# Tuning a helical minibinder against a bacterial response regulator

The starting design was an 83-residue, three-helix minibinder that laid helices 1 and 3 against a bacterial two-component system response regulator. Every pose and outcome here reflects a structure prediction model's view of the interface, and none was measured in a lab.

Target sequence: MTKTVLIVEDNELNMKLFRDLLEAHGIATLETRNGMEVLGIAREKKPDLVLMDIQLPEVSGLDVTKWLKNDEALKSIPVIAVTAFAMKGDEEKIRQGGCEDYISKPISVSRFLEVIQTYLNKPKDEAETAVVEAVDADAPSFEIRDHGDEEDFESDDLGLSNEDEPDPLDLVK

Starting binder: GPAQERAEDALLDFKLELRASAANATGEAKTLEGLERTLAELMAAFRKKARELTLVPKSVVRKRTREFQDALDLAVRAFIANQ

Folding the sequences together gives this model.
Amino acid sequence: MTKTVLIVEDNELNMKLFRDLLEAHGIATLETRNGMEVLGIAREKKPDLVLMDIQLPEVSGLDVTKWLKNDEALKSIPVIAVTAFAMKGDEEKIRQGGCEDYISKPISVSRFLEVIQTYLNKPKDEAETAVVEAVDADAPSFEIRDHGDEEDFESDDLGLSNEDEPDPLDLVK
Amino acid sequence: GPAQERAEDALLDFKLELRASAANATGEAKTLEGLERTLAELMAAFRKKARELTLVPKSVVRKRTREFQDALDLAVRAFIANQ
């Protein structure tokens, strides 16, 4: 089942980097540059994780995260912060805002993917209580997996067209 | 086979790590000339890695090189737009 990450980032260079990193590893993406749109997109598309650049214009990504966590339908979606800030106490503010973890810059591919995949594969009710269970009883109704509509399973290359081939051939070139 | 696929994955992963470096450099740069020097060093590192990964087909090397160049061009445009 393809997982989907909502990327919240205003900077085009960062947005494209994050999209390409995730999609190269089979993770579908949704994008917004506007923190005020996040709750609406999350309600409609139900992403499996939100990747939140804390340094958004106009609104703090920490405030947006708090809004997500105050919404009963959305609070179970893990939020991973992305930040260029040093770690002097910023970690505590990030966790107090409701983020499950953070990724600091500079980004390494392996560390970025490790954190994201950890939280994409984490049982949603683990933060709630490990004592309950072994089971996830349920969730049948959220066939969230029905995001299959948007799968980019490899049928989408890295967002660059691959017409570097003059060749051969065939058809036109 | 599997060894070629691992080499292709390694080249892609290296490209993406260098793209992360380019994004960080763009945010930290103070001059266009300094940024361009850093980005040229990143492309040189990419080409060196591509030559070392001899199992990667040349068409794949060319595709990844074009993708990386396009990302570096975007980084330059992003720097200029923020001036």

Binder A23, T26, L74 and A75 gathered around target L13, with L74 also reaching target E12. Along helix 1, binder L16 rested on target L21, while binder E17, A20 and N24 met target V109, I107 and P106, respectively. Binder R19 lay against target L17 and formed a salt bridge with target D20, close to the like charge of target K16.

Each candidate was built on the working design, meaning the best one so far, and compared with it.

## The early turns of helix 1

The first candidate was L12V/L16H. Binder L12 had only grazed target A24, while L16 sat on target L21. Against the target, this variant was predicted to perform far worse than the working design. No reliable pose emerged, so there were no new contacts to read. A polar histidine may be a poor partner for the target's leucine, though the two changes were not tested apart.

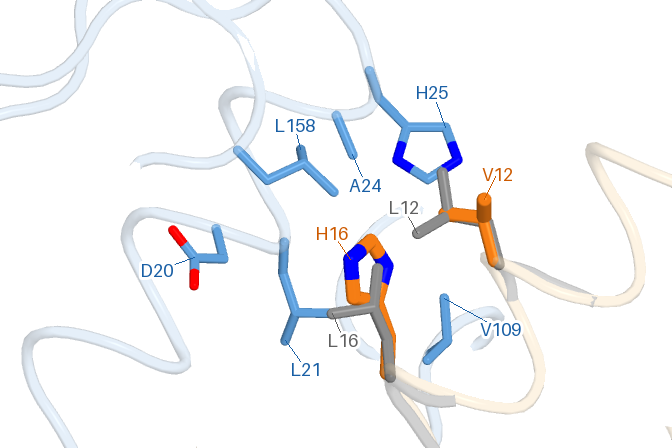
L12V/L16H laid onto the earlier pose near target D20, L21, A24 and H25, with old side chains gray, new ones orange and target residues blue. Here and below, any dashes link polar atoms that lie close in one sampled model; the text goes by what most predictions agree on, which may be fewer bonds.

L12Y/E17D changed the same light contact with target A24 and shortened the glutamate that lay against target V109. In the prediction, the pair hurt binding badly, and the binder could not be placed with confidence. Aspartate has less reach than glutamate and suits a helix less well, but the bulky tyrosine could also have been responsible.

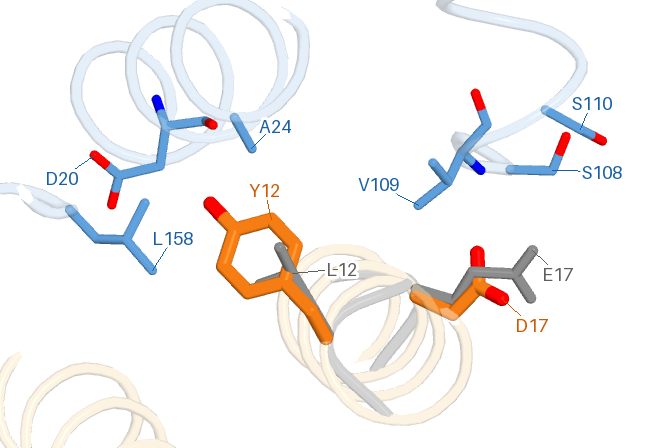
L12Y/E17D laid onto the earlier pose, with target D20, A24, S108, V109 and S110.

D13K/A71L reversed a charge that skimmed target H25 and V109, and enlarged a helix 3 alanine that just reached target L13. It was likely a large setback. With no dependable pose, the cause stayed open, although lysine may have been unwelcome beside the target's histidine. The starting sequence remained the working design.

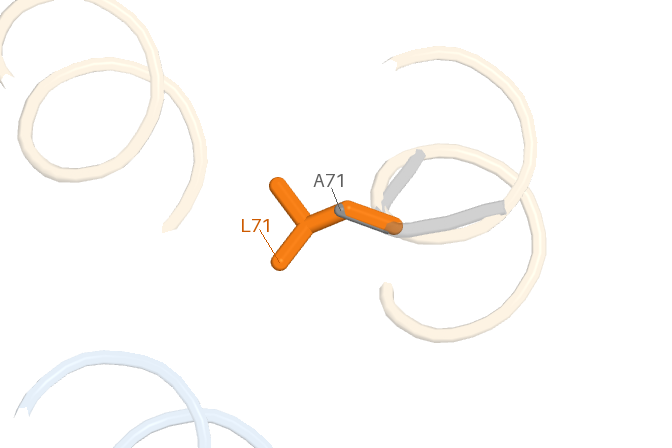
A71L laid onto the earlier pose, with no target residue close enough to draw.

## Helix 3 and its surroundings

A71F/A78N replaced two helix 3 alanines, the first brushing target L13 and the second lacking any steady contact. The computed verdict on binding was greatly improved, and this became the working design. In a shifted pose, F71 spread across target L13, K16 and L17, while N78 hydrogen-bonded to target N11 and leaned on target L13. The ring plausibly covered nonpolar surface that alanine could not reach, but the gain belonged to the pair.

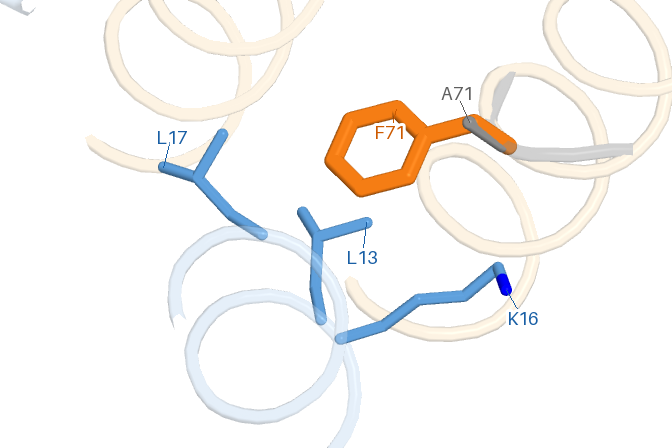
A71F with target L13, K16 and L17, the old binder laid onto the new pose.

E17D/A75Y altered the glutamate on target V109 and an alanine tucked against target L13. Carrying these changes, the design was predicted to be a far weaker binder, and it found no convincing pose. Tyrosine may not fit the alanine's space. However, E17D had now appeared in two poor candidates and was just as suspect.

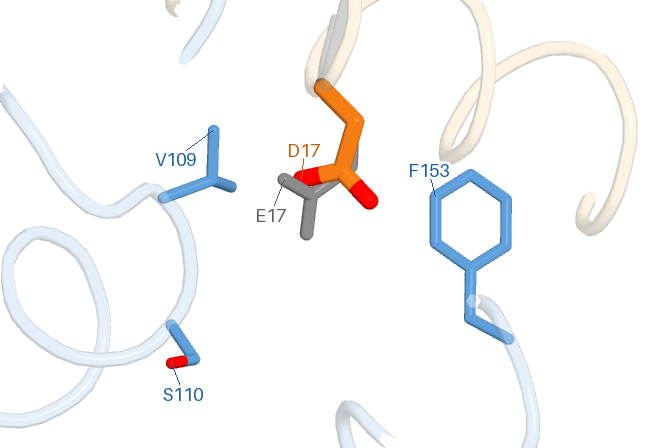
E17D laid onto the earlier pose, with target V109, S110 and F153.

R47Y/E52Y put two tyrosines on neighboring helix 2, where R47 had grazed target V172 and E52 had no lasting partner. The pair was worth a look because it impaired modelled binding from outside the main interface. The binder took a different pose, with neither tyrosine holding on to the target. The contacts did not explain the loss.

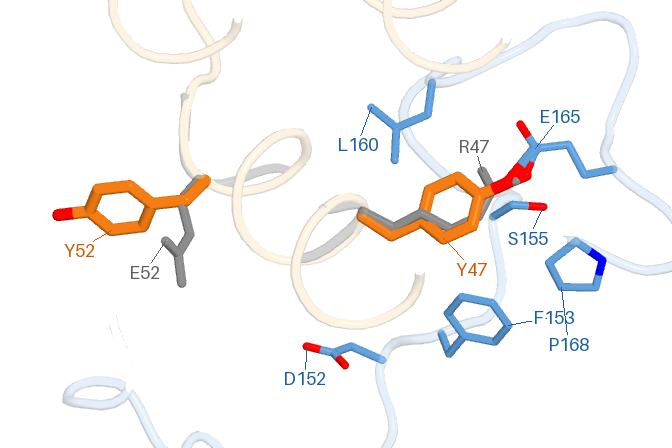
R47Y/E52Y with target D152, F153, S155, L160, E165 and P168, the old binder laid onto the new pose.

T26F/A75M enlarged two binder residues that both pressed on target L13. The variant performed far worse than the working design in the prediction, leaving no trustworthy pose. Several binder side chains already surrounded that leucine, so crowding by either newcomer was a reasonable guess.

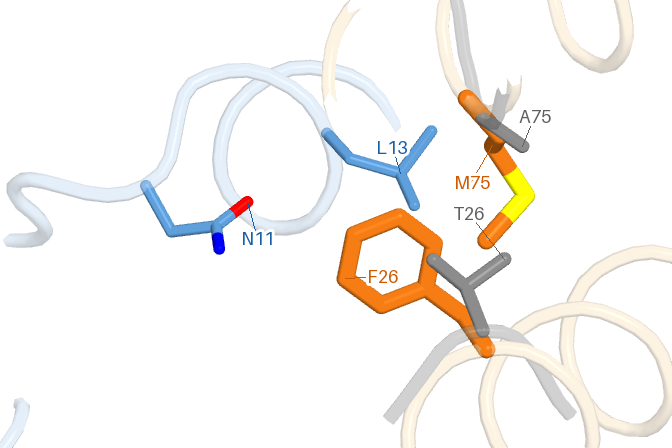
T26F/A75M laid onto the earlier pose, with target N11 and L13.

E52K/F71P reversed a charge with no steady target contact and replaced the ring covering target L13, K16 and L17. When binding was computed, the pair hurt it severely, and no clear placement survived. Proline probably cost both the ring's packing and the regularity of helix 3, since it cannot donate a backbone hydrogen bond. A contribution from E52K could not be excluded.

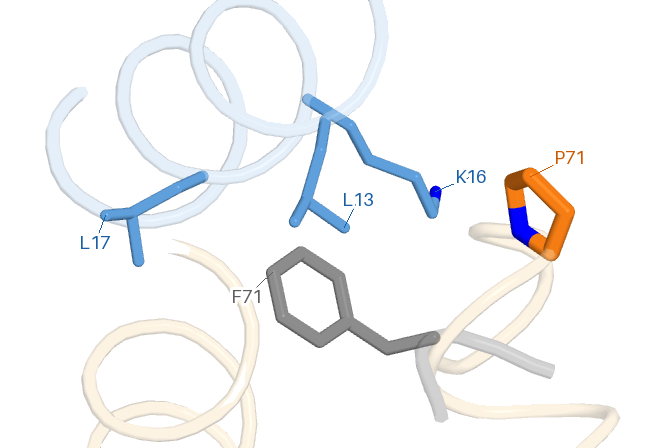
F71P laid onto the earlier pose, with target L13, K16 and L17.

## The polar contacts of helix 1

D13E/R19Q lengthened the aspartate that skimmed target H25 and removed the arginine that paired with target D20 near target K16. It was likely an improvement, and both changes joined A71F/A78N in the working design. The pose shifted, with E13 hydrogen-bonding to target H25 and Q19 to target D20. Glutamate's extra reach may have helped, as may a neutral amide that engaged the target's aspartate without repelling its lysine. Neither change was isolated.

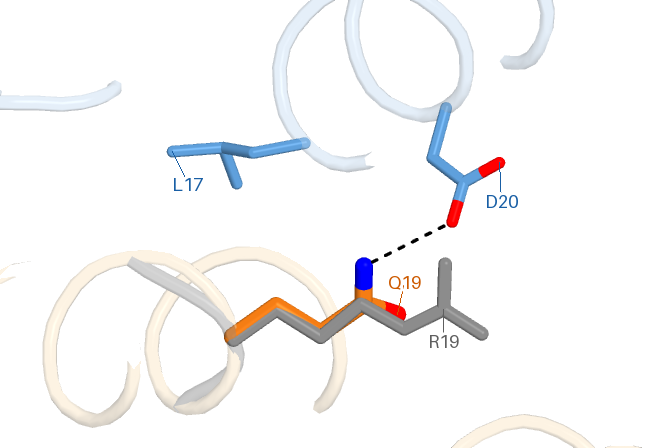
R19Q with target L17 and D20, the old binder laid onto the new pose.

## The packing face of helix 1

T26V/T54P changed a threonine on target L13 and a loop threonine with no stable contact. Predicted binding held steady, so neither change was kept. The pose moved, but V26 still lay on target L13 and P54 made no regular contact. Valine is close to threonine in shape, which suggested that the hydroxyl at binder position 26 mattered little.

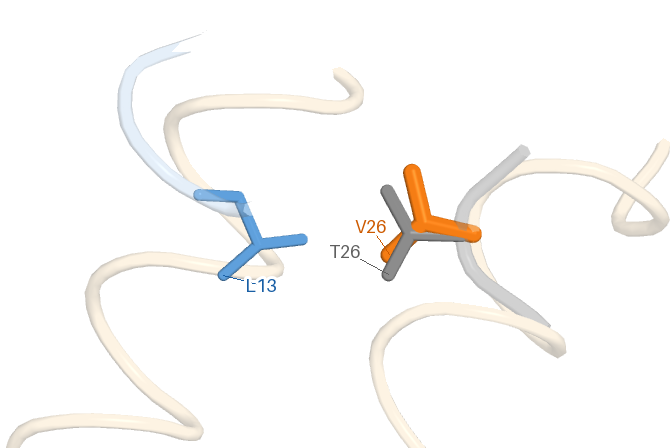
T26V beside target L13.

E17L/N24W replaced the glutamate on target V109 and an asparagine that rested on target P106 while hydrogen-bonding to the backbone of target I107. With this pair, the design was expected to bind about as well as before, and the working design stayed. In a shifted pose, binder L17 only brushed target V109, and W24 lay on target K105 and P106 without the backbone bond. The added packing may have offset what was lost.

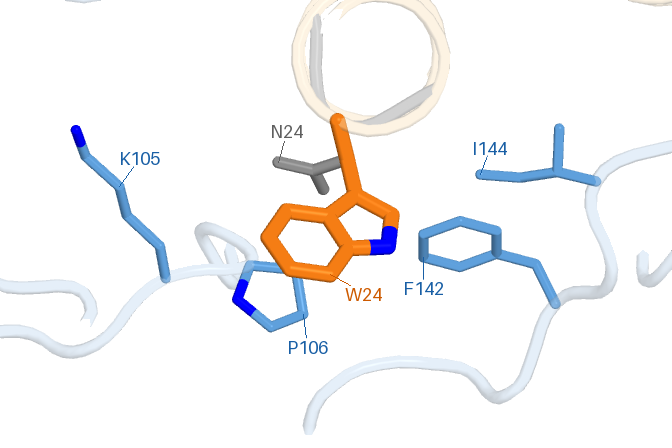
N24W with target K105, P106, F142 and I144, the old binder laid onto the new pose.

A23V/K58R enlarged an alanine on target L13 and swapped a helix 3 lysine that had no steady partner. The interesting part was that modelled binding hardly moved, so the pair was left behind. After a shift in pose, V23 reached both target L13 and L17, and R58 grazed target L160 and S161. There seemed to be room for valine, but touching more of the target brought no evident gain.

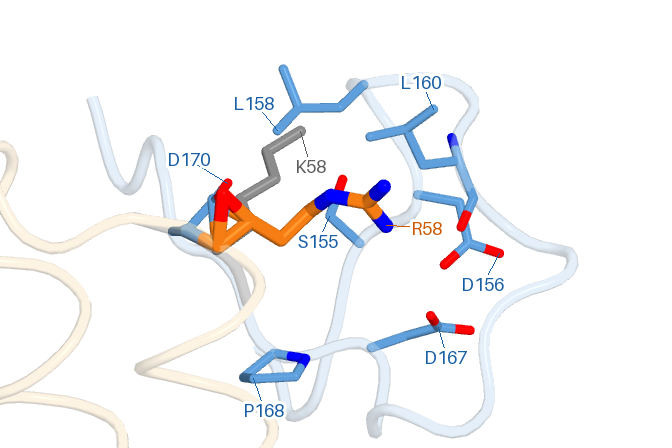
K58R with nearby target residues including D156, L158, L160 and D167, the old binder laid onto the new pose.

L16N/L55K replaced the binder leucine lying across target D20 and L21, along with a loop leucine that made no lasting contact. This variant was predicted to perform far worse than the working design. The pose was different, with N16 retaining only target L21 and K55 finding no partner. Both polar replacements at binder position 16 had now come with large losses, suggesting a need for a hydrophobic side chain, though each had a companion change.

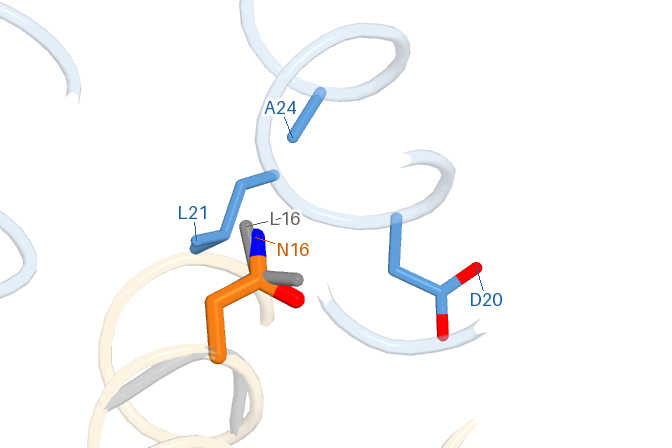
L16N with target D20, L21 and A24, the old binder laid onto the new pose.

## The rim and the positions beyond it

L12V/V61L trimmed the leucine that by now sat against target A24 and enlarged a helix 3 valine outside the interface. The pair neither helped nor hurt computed binding and was not kept. The pose shifted, V12 only just reached target A24, and L61 had no steady contact. This tolerance made L16H the likelier culprit in the first candidate, although the working design had changed since then.

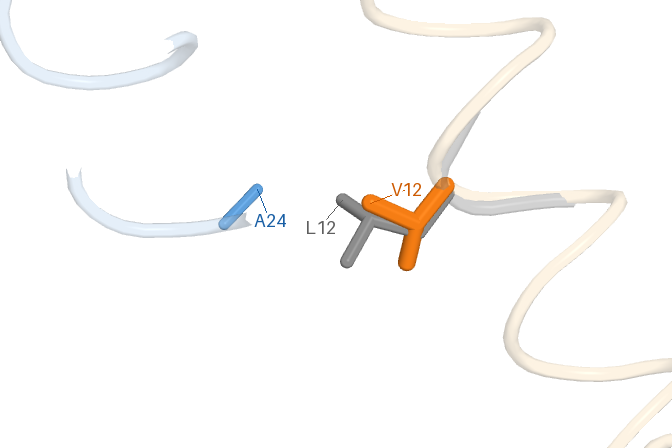
L12V with target A24, the old binder laid onto the new pose.

K58P/N78S changed the unengaged helix 3 lysine and the asparagine that bonded to target N11 and leaned on target L13. It was likely a wash, and the working design stood. In a different pose, S78 kept the contact with target L13 but lost the hydrogen bond, while P58 had no regular partner. That bond therefore looked dispensable. Proline may have been tolerated because it lay near the start of the helix.

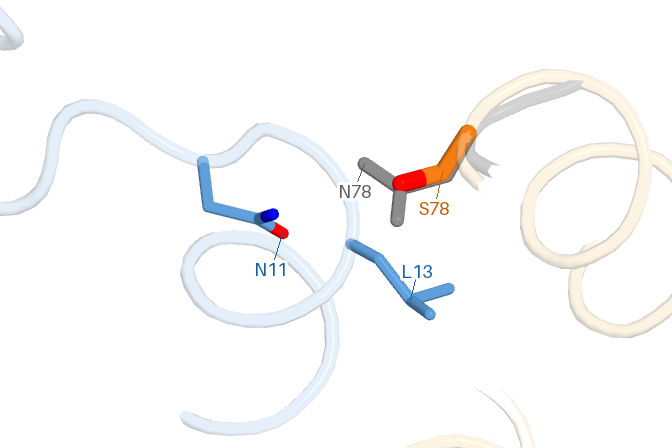
N78S with target N11 and L13, the old binder laid onto the new pose.

R51L/T54N altered helix 2 and the following loop, at positions with no consistent target contact. The predicted verdict was essentially unchanged binding, and neither change was carried forward. The pose shifted, but neither new residue engaged the target, which probably explained the indifference.

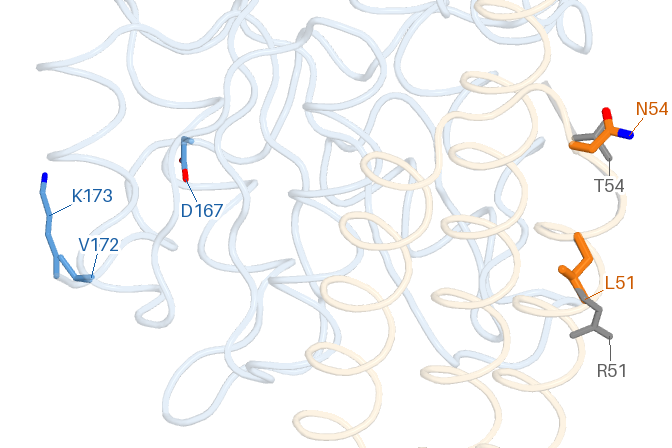
R51L/T54N with target D167, V172 and K173.

T26V/K58Q revisited the threonine on target L13 and neutralized the lysine that lacked a steady partner. Carrying it, the binder was modelled as about equal to the working design, which was retained. V26 again rested on target L13 in a shifted pose, and Q58 made no lasting contact. This supported the idea that size mattered more than polarity at binder position 26.

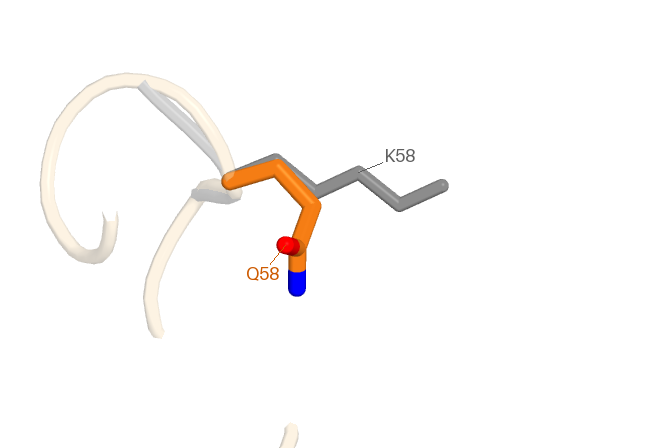
K58Q with the old binder laid onto the new pose and no target residue close enough to draw.

N24H/L55V replaced the asparagine that met target P106 and the backbone of target I107, plus the loop leucine outside the interface. Notably, predicted binding stayed about level, and the pair was not adopted. The pose shifted, H24 lay on target P106 without the hydrogen bond, and V55 had no steady contact. As with tryptophan, packing against the target's proline seemed to be enough.

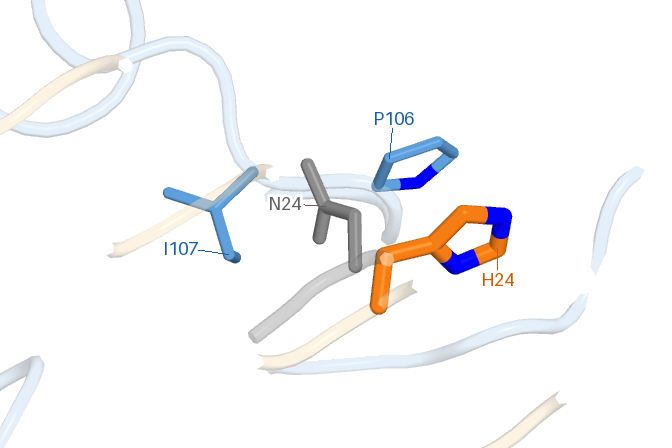
N24H beside target P106 and I107.

## The whole interface

The best design overall carried D13E/R19Q/A71F/A78N. It ranked far above the start and had a confidently predicted interface.

Final binder: GPAQERAEDALLEFKLELQASAANATGEAKTLEGLERTLAELMAAFRKKARELTLVPKSVVRKRTREFQDFLDLAVRNFIANQ

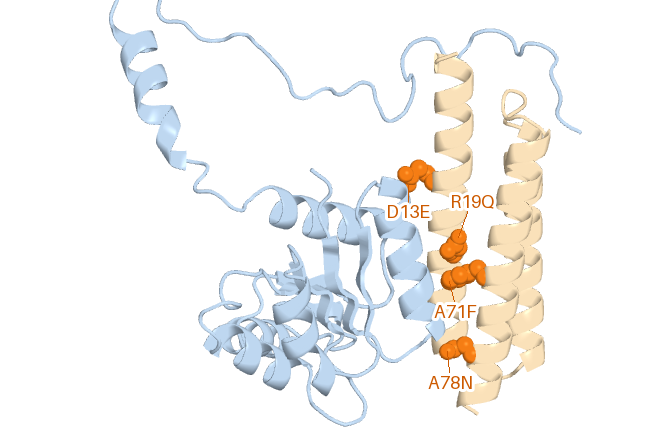
The whole final complex, with the target pale blue, the binder pale orange and side chains that differ from the start as orange spheres.

The predictions favored a binder that covered the target's hydrophobic strip of L13, L17 and L21. On the binder, that meant leucine at 16 and phenylalanine at 71, supported by L74 and compact side chains at 20, 23, 26 and 75. Beside the strip, they favored binder E13 and Q19 together, as hydrogen-bond partners for target H25 and D20. Binder position 24 accepted an amide or a ring against target P106, position 78 accepted asparagine or serine, and valine was tolerated at 12, 23 and 26.

Because changes came in pairs, the things to avoid were less certain. On the binder, the predictions went against candidates with a polar residue at 16, aspartate at 17, lysine at 13 paired with leucine at 71, proline at 71, or two added tyrosines on helix 2. They also disfavored those with tyrosine at 12 or bulky side chains at 26 and 75, where the space around target L13 appeared to be limited.